# Reading the interface between a minibinder and a bacterial thioesterase domain

The starting design is a helical minibinder of 92 residues that lies across the strands and neighboring loops of its target, a bacterial thioesterase domain-containing protein.

Target sequence: MSNDIMNYLDKDRFAAFVGIKLVEVKPGYAIARLEITDDHLNAVNIVQGGVIFTLADFAFAAASNSHGQVSLGINANISYFQPPQGKIITAIAKEVFINKKIASYNVEIFDEDEKIIARFTGMVYRKKDELPID

Starting binder: SEAAEAEAKRIEEQIIEALRQLAQARQEVQQFKEQLDDKVLAGKADVLFKKYNKLVMPDTDDDKQWLKETKELYPEFEALLAEYRPAMAAAQ

Structure prediction before any mutation:
């Protein structure tokens, strides 16, 4: 199970390009982390909101696909609360509910001082297809 | 059979797209409800939110019926958005 999801997530070339690392995945739960570099900053030297979204979306994908069914995002929303302090941001994805066809997740994003900087919510459609996908 | 499998995949793709459209409309209604203090429109929104919550937790494996219900709920959200937009403009 986690071996199949790890292989699936390793195919996400954009997450790798951004520098996102998967810390943990288990059924309905995932932790992803990013070390902030200058390449992640906007024109006023603040972390791009898109970078935070990408980190949250990666954790969401890890958590939602963790059960072995291919899961496709149908909705996502993010609220940004404050810029991160320090250089490490961590996204923690947790399942809110799941049934045969639909699952919902909350992802909280923290800086290295454990202050919440953003919250992401997402919903997936759960396909009958199973991981791994070739 | 290949024909049955192809039809099932086509229905699944339609469900996914219908759910994406419905979820987007619901999110827009939620945002308007948060921005505008209008108890009549908020009450209408709450009725539709209850229908949405029930729809996304289907009791049955009848995908054609689920698709039908998803498609039928979408225009109810769009009709409410059509009421919200002038009210939002008038409040500014």
């Amino acid at each position: 199970m986690s071996n199949d999801i790890m292989n699936y997530l390793d195919k996400d070339r954009f997450a790798a390009f951004v520098g996102i690392k998967l810390v943990e995945v288990k059924p309905g739960y995932a932790i992803a982390r990013l070390e902030i570099t200058d390449d992640h900053l906007n024109a006023v030297n603040i972390v791009q909101g898109g970078v935070i979204f990408t980190l949250a979306d990666f954790a969401f994908a890890a958590a939602s696909n963790s059960h072995g069914q291919v899961s496709l995002g149908i909705n996502a929303n993010i609220s940004y609360f404050q810029p991160p302090q320090g250089k490490i941001i961590t996204a923690i994805a947790k399942e809110v509910f799941i049934n045969k066809k639909i699952a919902s997740y909350n992802v909280e994003i923290f800086d290295e001082d454990e202050k919440i900087i953003a919250r992401f919510t997402g919903m997936v459609y759960r396909k009958k297809d199973e991981l791994p996908i070739d | 059979s290949e024909a049955a499998e192809a039809e099932a995949k086509r229905i699944e793709e339609q469900i996914i797209e219908a759910l994406r459209q419905l979820a987007q409309a619901r999110q827009e209604v939620q945002q308007f409800k948060e921005q505008l203090d209008d108890k009549v429109l908020a009450g209408k929104a709450d009725v539709l939110f209850k229908k949405y919550n029930k729809l996304v937790m289907p009791d049955t494996d009848d995908d054609k019926q689920w698709l039908k219900e998803t498609k039928e709920l979408y225009p109810e959200f769009e009709a409410l958005l059509a009421e919200y937009r002038p009210a939002m403009a008038a409040a500014q």

Along the binder's first helix, E12, I15 and I16 gather around target Y125, L19 and R20 meet target I74, and A23 and Q27 reach target N75. Further on, D61 and D63 form salt bridges with target K100 and K101 respectively, while W66 rests against target K101, I102 and Y125.

All structures and binding outcomes here are predictions, untested by experiment. Each step mutates the parent sequence, meaning the best design so far. Residues are the binder's unless marked as the target's.

## T60→R

Is it true that T60→R changes predicted binding very little? No, it improves, and this variant becomes the parent sequence.

Neither residue at this loop position holds a steady target contact. Elsewhere, Y52 meets target M123, V56 gains a backbone hydrogen bond to target N99, and L19 shifts from target I74 to Y125, so the benefit may be indirect.

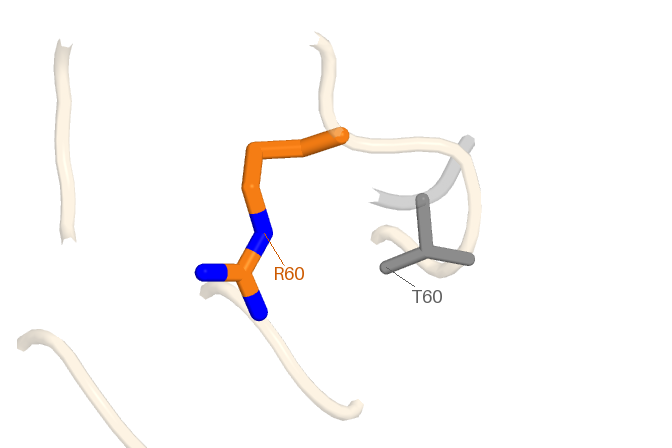
T60→R, with the old side chain gray and the new one orange; target residues, blue in close-ups, are too distant to appear here. Each close-up shows one of several predicted models, with close polar atoms joined by dashes; the text goes by what most predictions agree on, which may be fewer bonds.

## I15→A + Y52→I

Which way does I15→A + Y52→I move predicted binding? Sharply downward, so the parent sequence stays.

In helix 1, alanine gives up a light touch on target Y125. In helix 2, isoleucine loses tyrosine's contact with target M123. Backbone hydrogen bonds from M57 and P58 to target N99 also disappear. The smaller side chains probably leave gaps, though their effects cannot be separated.

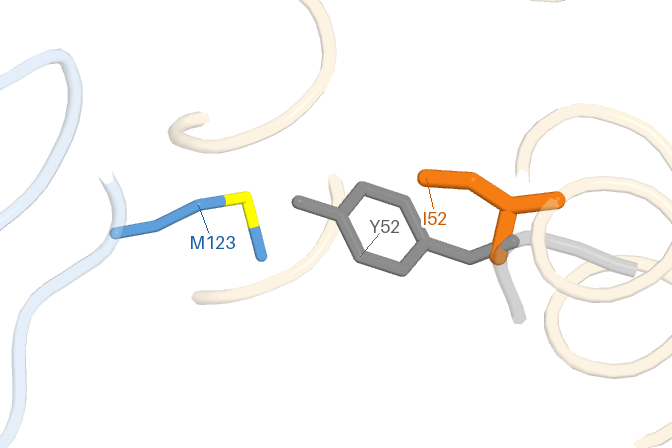
Y52→I beside target M123.

## I16→L + A23→Q

How does I16→L + A23→Q compare with the parent sequence? It is predicted to bind far worse and is dropped.

Leucine still leans on target Y125. Glutamine, further along helix 1, adds target I74 to alanine's contact with target N75, while Q27 loses its hydrogen bond there. Crowding at position 23 is plausible, but leucine's different branching could also matter.

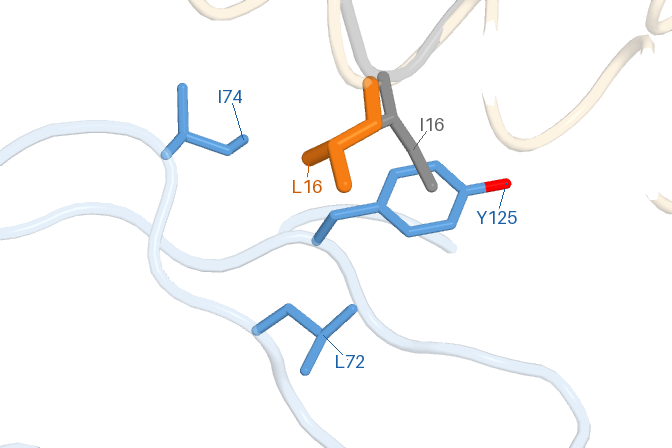
I16→L among target L72, I74 and Y125.

## V56→L

Does V56→L leave predicted binding about where it was? Yes, and the parent sequence keeps valine.

This helix 2 position retains its backbone hydrogen bond to target N99. The longer leucine reaches target I102, but Y52 loses target M123, perhaps an even trade.

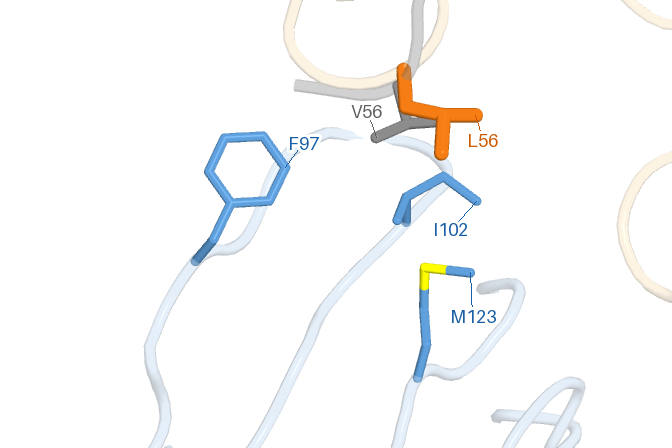
V56→L near target F97, I102 and M123.

## Y52→F + W66→F

In which direction, if any, does Y52→F + W66→F shift modelled binding? Upward, and both mutations are carried forward.

F52 keeps the contact with target M123, suggesting that the ring suffices without its hydroxyl. In helix 3, F66 stays against target K101 but releases target I102 and Y125. Meanwhile, I15 settles onto target Y125 and R60 onto target K101. The trimmer aromatics may seat the binder better, though neither earns the credit alone.

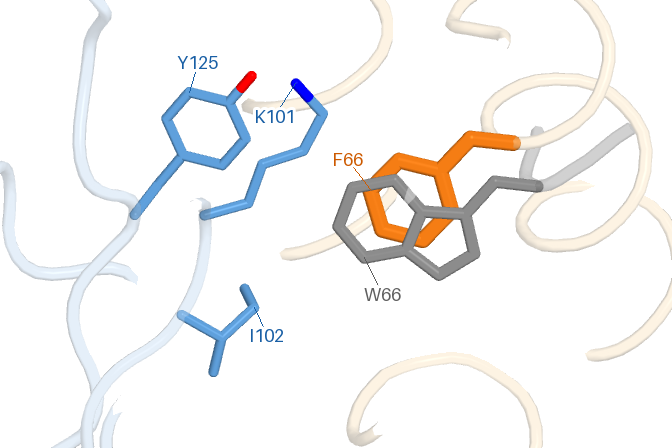
W66→F with target K101, I102 and Y125.

## I16→L + R20→Y

How should I16→L + R20→Y fare against the parent sequence? It is expected to underperform and is set aside.

L16 touches target L72 as well as Y125. Y20 still lies against target I74 but lacks arginine's hydrogen bond to the backbone of target G73. That polar loss may outweigh the added hydrophobic contact.

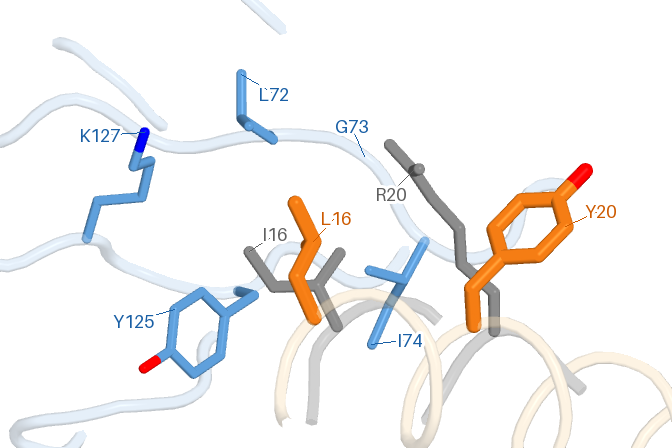
I16→L + R20→Y facing target L72, G73, I74, Y125 and K127.

## R26→I

Is R26→I close to neutral for predicted binding? No, it deteriorates, so arginine stays.

R26, in helix 1, only grazes target M123, and isoleucine has no lasting partner. Q31 also loses a hydrogen bond to target N77, which hints at an effect on how the helix sits.

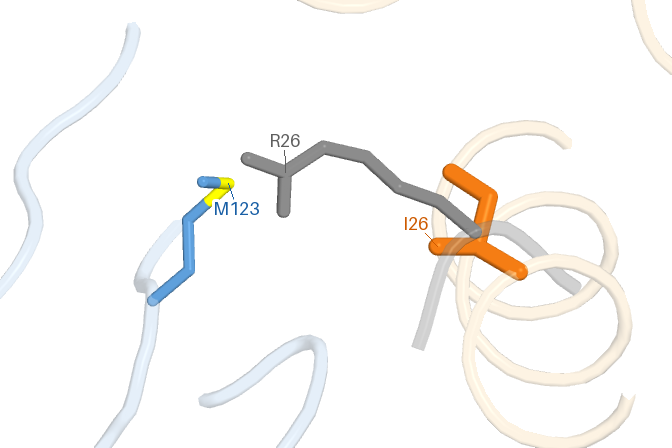
R26→I next to target M123.

## R20→S

Where does R20→S take computed binding? Downward, leaving the parent sequence unchanged.

Serine keeps touching target I74 and hydrogen-bonds to its backbone, replacing arginine's bond to target G73. A salt bridge between K9 and target D129 also goes. As with tyrosine, the result suggests that arginine's reach to target G73 is useful.

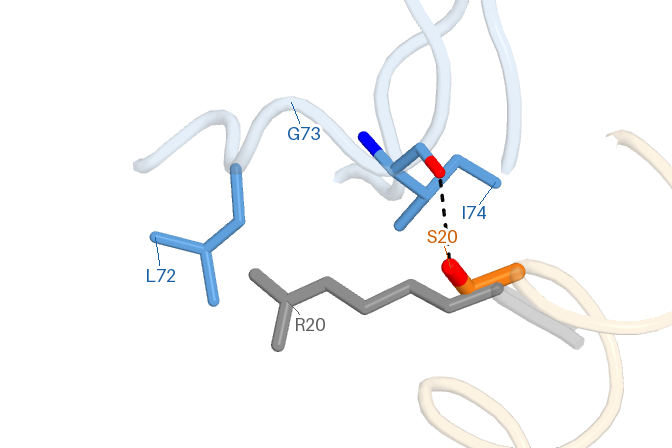
R20→S alongside target L72, G73 and I74.

## Q31→E + D59→A

How does Q31→E + D59→A measure up to the parent sequence? Its predicted binding is weaker, and neither mutation is kept.

In helix 1, glutamate reduces a hydrogen bond with target N77 to a faint contact. In the loop, alanine abandons aspartate's packing and hydrogen bond with target K100, whose backbone was the bonding partner. Either polar loss could explain the decline.

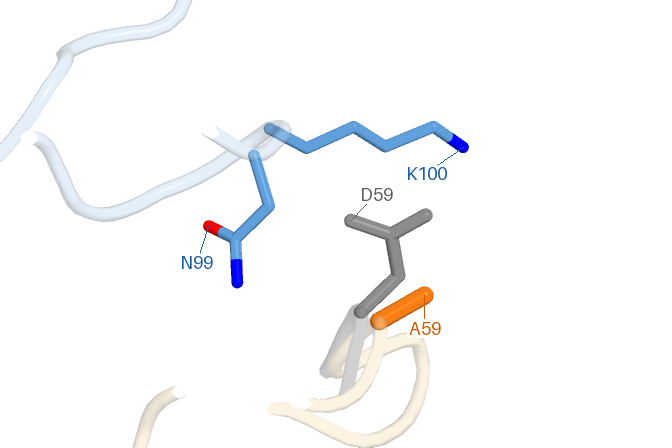
D59→A near target N99 and K100.

## Q27→S + K50→V

Is it fair to say that Q27→S + K50→V hardly alters predicted binding? It is, and the parent sequence stands.

Serine hydrogen-bonds to target N77 where glutamine bonded to target N75, so one asparagine may substitute for the other. Position 50, in helix 2, has no steady target partner either way.

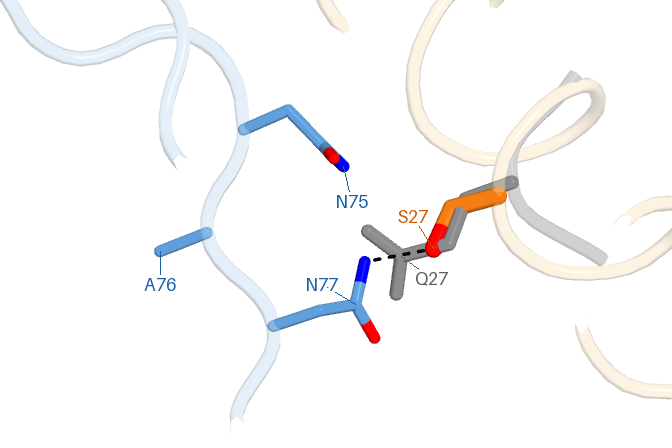
Q27→S opposite target N75, A76 and N77.

## R60→Q + D63→N

Does modelled binding rise, fall or hold with R60→Q + D63→N? It falls, and the pair is discarded.

Q60 preserves a backbone hydrogen bond to target K101 but loses arginine's packing there. In helix 3, neutral N63 replaces salt bridges to target K101 and K128 with a hydrogen bond to the former. Lost charge pairing is a likely contributor.

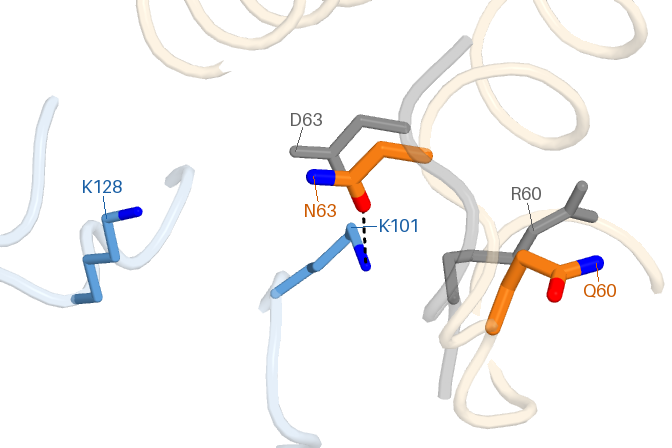
R60→Q + D63→N with target K101 and K128.

## Q24→G + K54→A

How does Q24→G + K54→A rate against the parent sequence? It is predicted to bind better, and both mutations are adopted.

Position 24, in helix 1, skims target N75 before and after, while position 54, in helix 2, has no stable target contact. K9 loses its salt bridge to target D129. These contacts do not explain the gain.

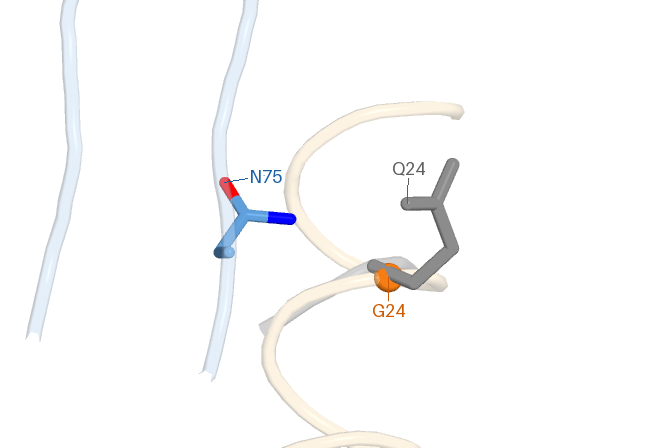
Q24→G beside target N75.

## I16→P + Q27→K

Does I16→P + Q27→K make little difference to predicted binding? No, it deteriorates greatly, and the parent sequence remains.

P16 keeps target Y125 and adds target L72, but proline lacks a backbone amide hydrogen and may distort helix 1. Nearby, E12 shifts its packing from target Y125 and K127 to target K128. K27 still touches target N77 but forms no hydrogen bond to replace the one with target N75.

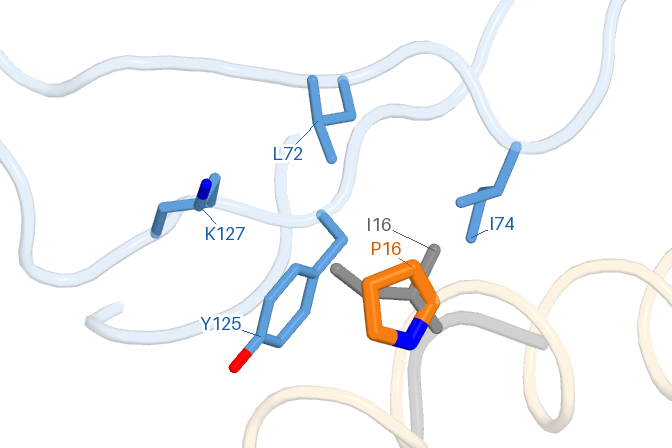
I16→P amid target L72, I74, Y125 and K127.

## M57→S + F66→V

Which direction does computed binding take with M57→S + F66→V? Steeply downward, so neither is retained.

In helix 2, serine loses methionine's contact with target F97 and its backbone hydrogen bond to target N99, as P58 loses its own bond there. Valine no longer reaches target K101. Shrinking these side chains probably removes nonpolar support around the target loop.

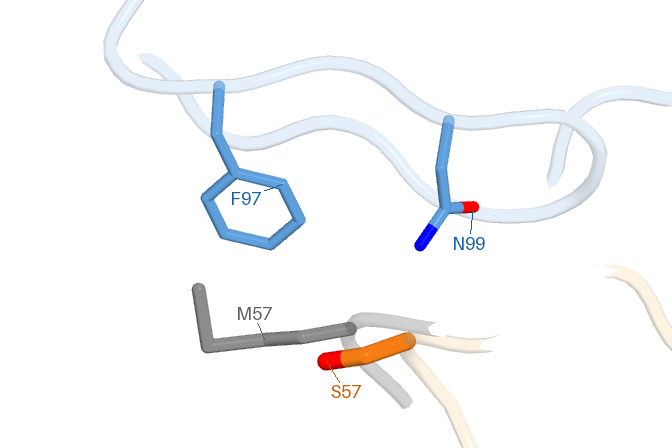
M57→S by target F97 and N99.

## E12→Q + D63→S

How does E12→Q + D63→S perform beside the parent sequence? It is expected to bind far worse and is dropped.

Q12 stays against target Y125 and K127 but loses a hydrogen bond to the backbone of target K128. S63 forfeits the salt bridges and merely brushes target K101, which also loses R60's packing. Removing negative charge probably suits this lysine-rich patch poorly.

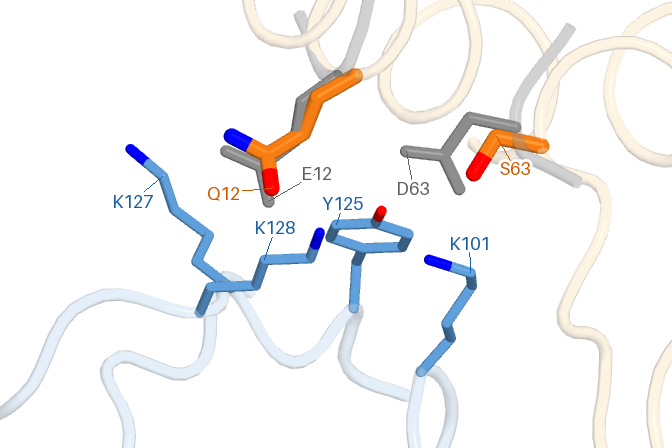
E12→Q + D63→S with target K101, Y125, K127 and K128.

## D63→Q

Is predicted binding nearly unchanged by D63→Q? No, it drops sharply, and aspartate stays.

Glutamine makes only glancing contact with target Y125, and the salt bridges to target K101 and K128 vanish. E12 and R60 also lose contacts with the target's lysines. This lone mutation isolates position 63 and suggests that its short, charged side chain organizes the patch.

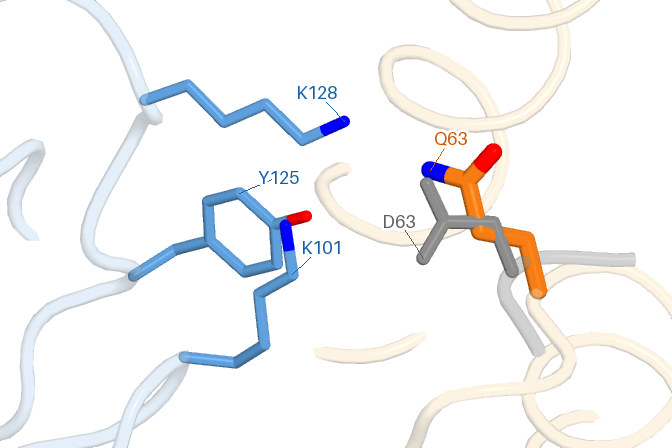
D63→Q near target K101, Y125 and K128.

## What the target wants from a binder

The best design combines T60→R + Y52→F + W66→F + Q24→G + K54→A. Its interface is modelled with confidence, and it is predicted to bind far better than the start.

Final binder: SEAAEAEAKRIEEQIIEALRQLAGARQEVQQFKEQLDDKVLAGKADVLFKKFNALVMPDRDDDKQFLKETKELYPEFEALLAEYRPAMAAAQ

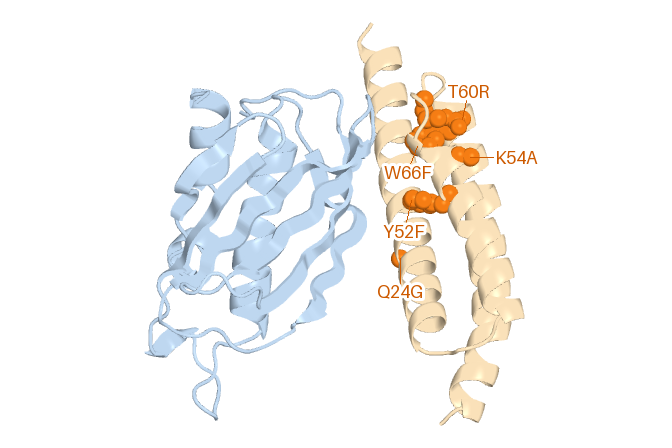
The final complex, with the target pale blue, the binder pale orange and side chains that differ from the start as orange spheres.

The predictions most clearly favor aspartate at 63, paired with target K101 and K128. Around it, they favor acidic E12 and D59 and arginine at 60, while D61, never varied, pairs with target K100.

Along the target's strands, the favored designs place hydrophobic I15, I16 and L19 over target Y125 and I74, keep arginines at 20 and 26, and offer hydrogen-bonding side chains at 27 and 31 to target N75 and N77. Phenylalanines at 52 and 66 and methionine at 57 cover target M123, K101 and F97 respectively, while the backbone from 56 to 58 holds target N99. Many of these preferences rest on paired mutations and are correspondingly less certain.

The predictions tolerate leucine at 56, and serine at 27 alongside valine at 50. They argue against neutralizing D63 or replacing R20 or R26 and, more tentatively, against proline in helix 1, extra bulk at 23, or smaller nonaromatic side chains at 52, 57 and 66.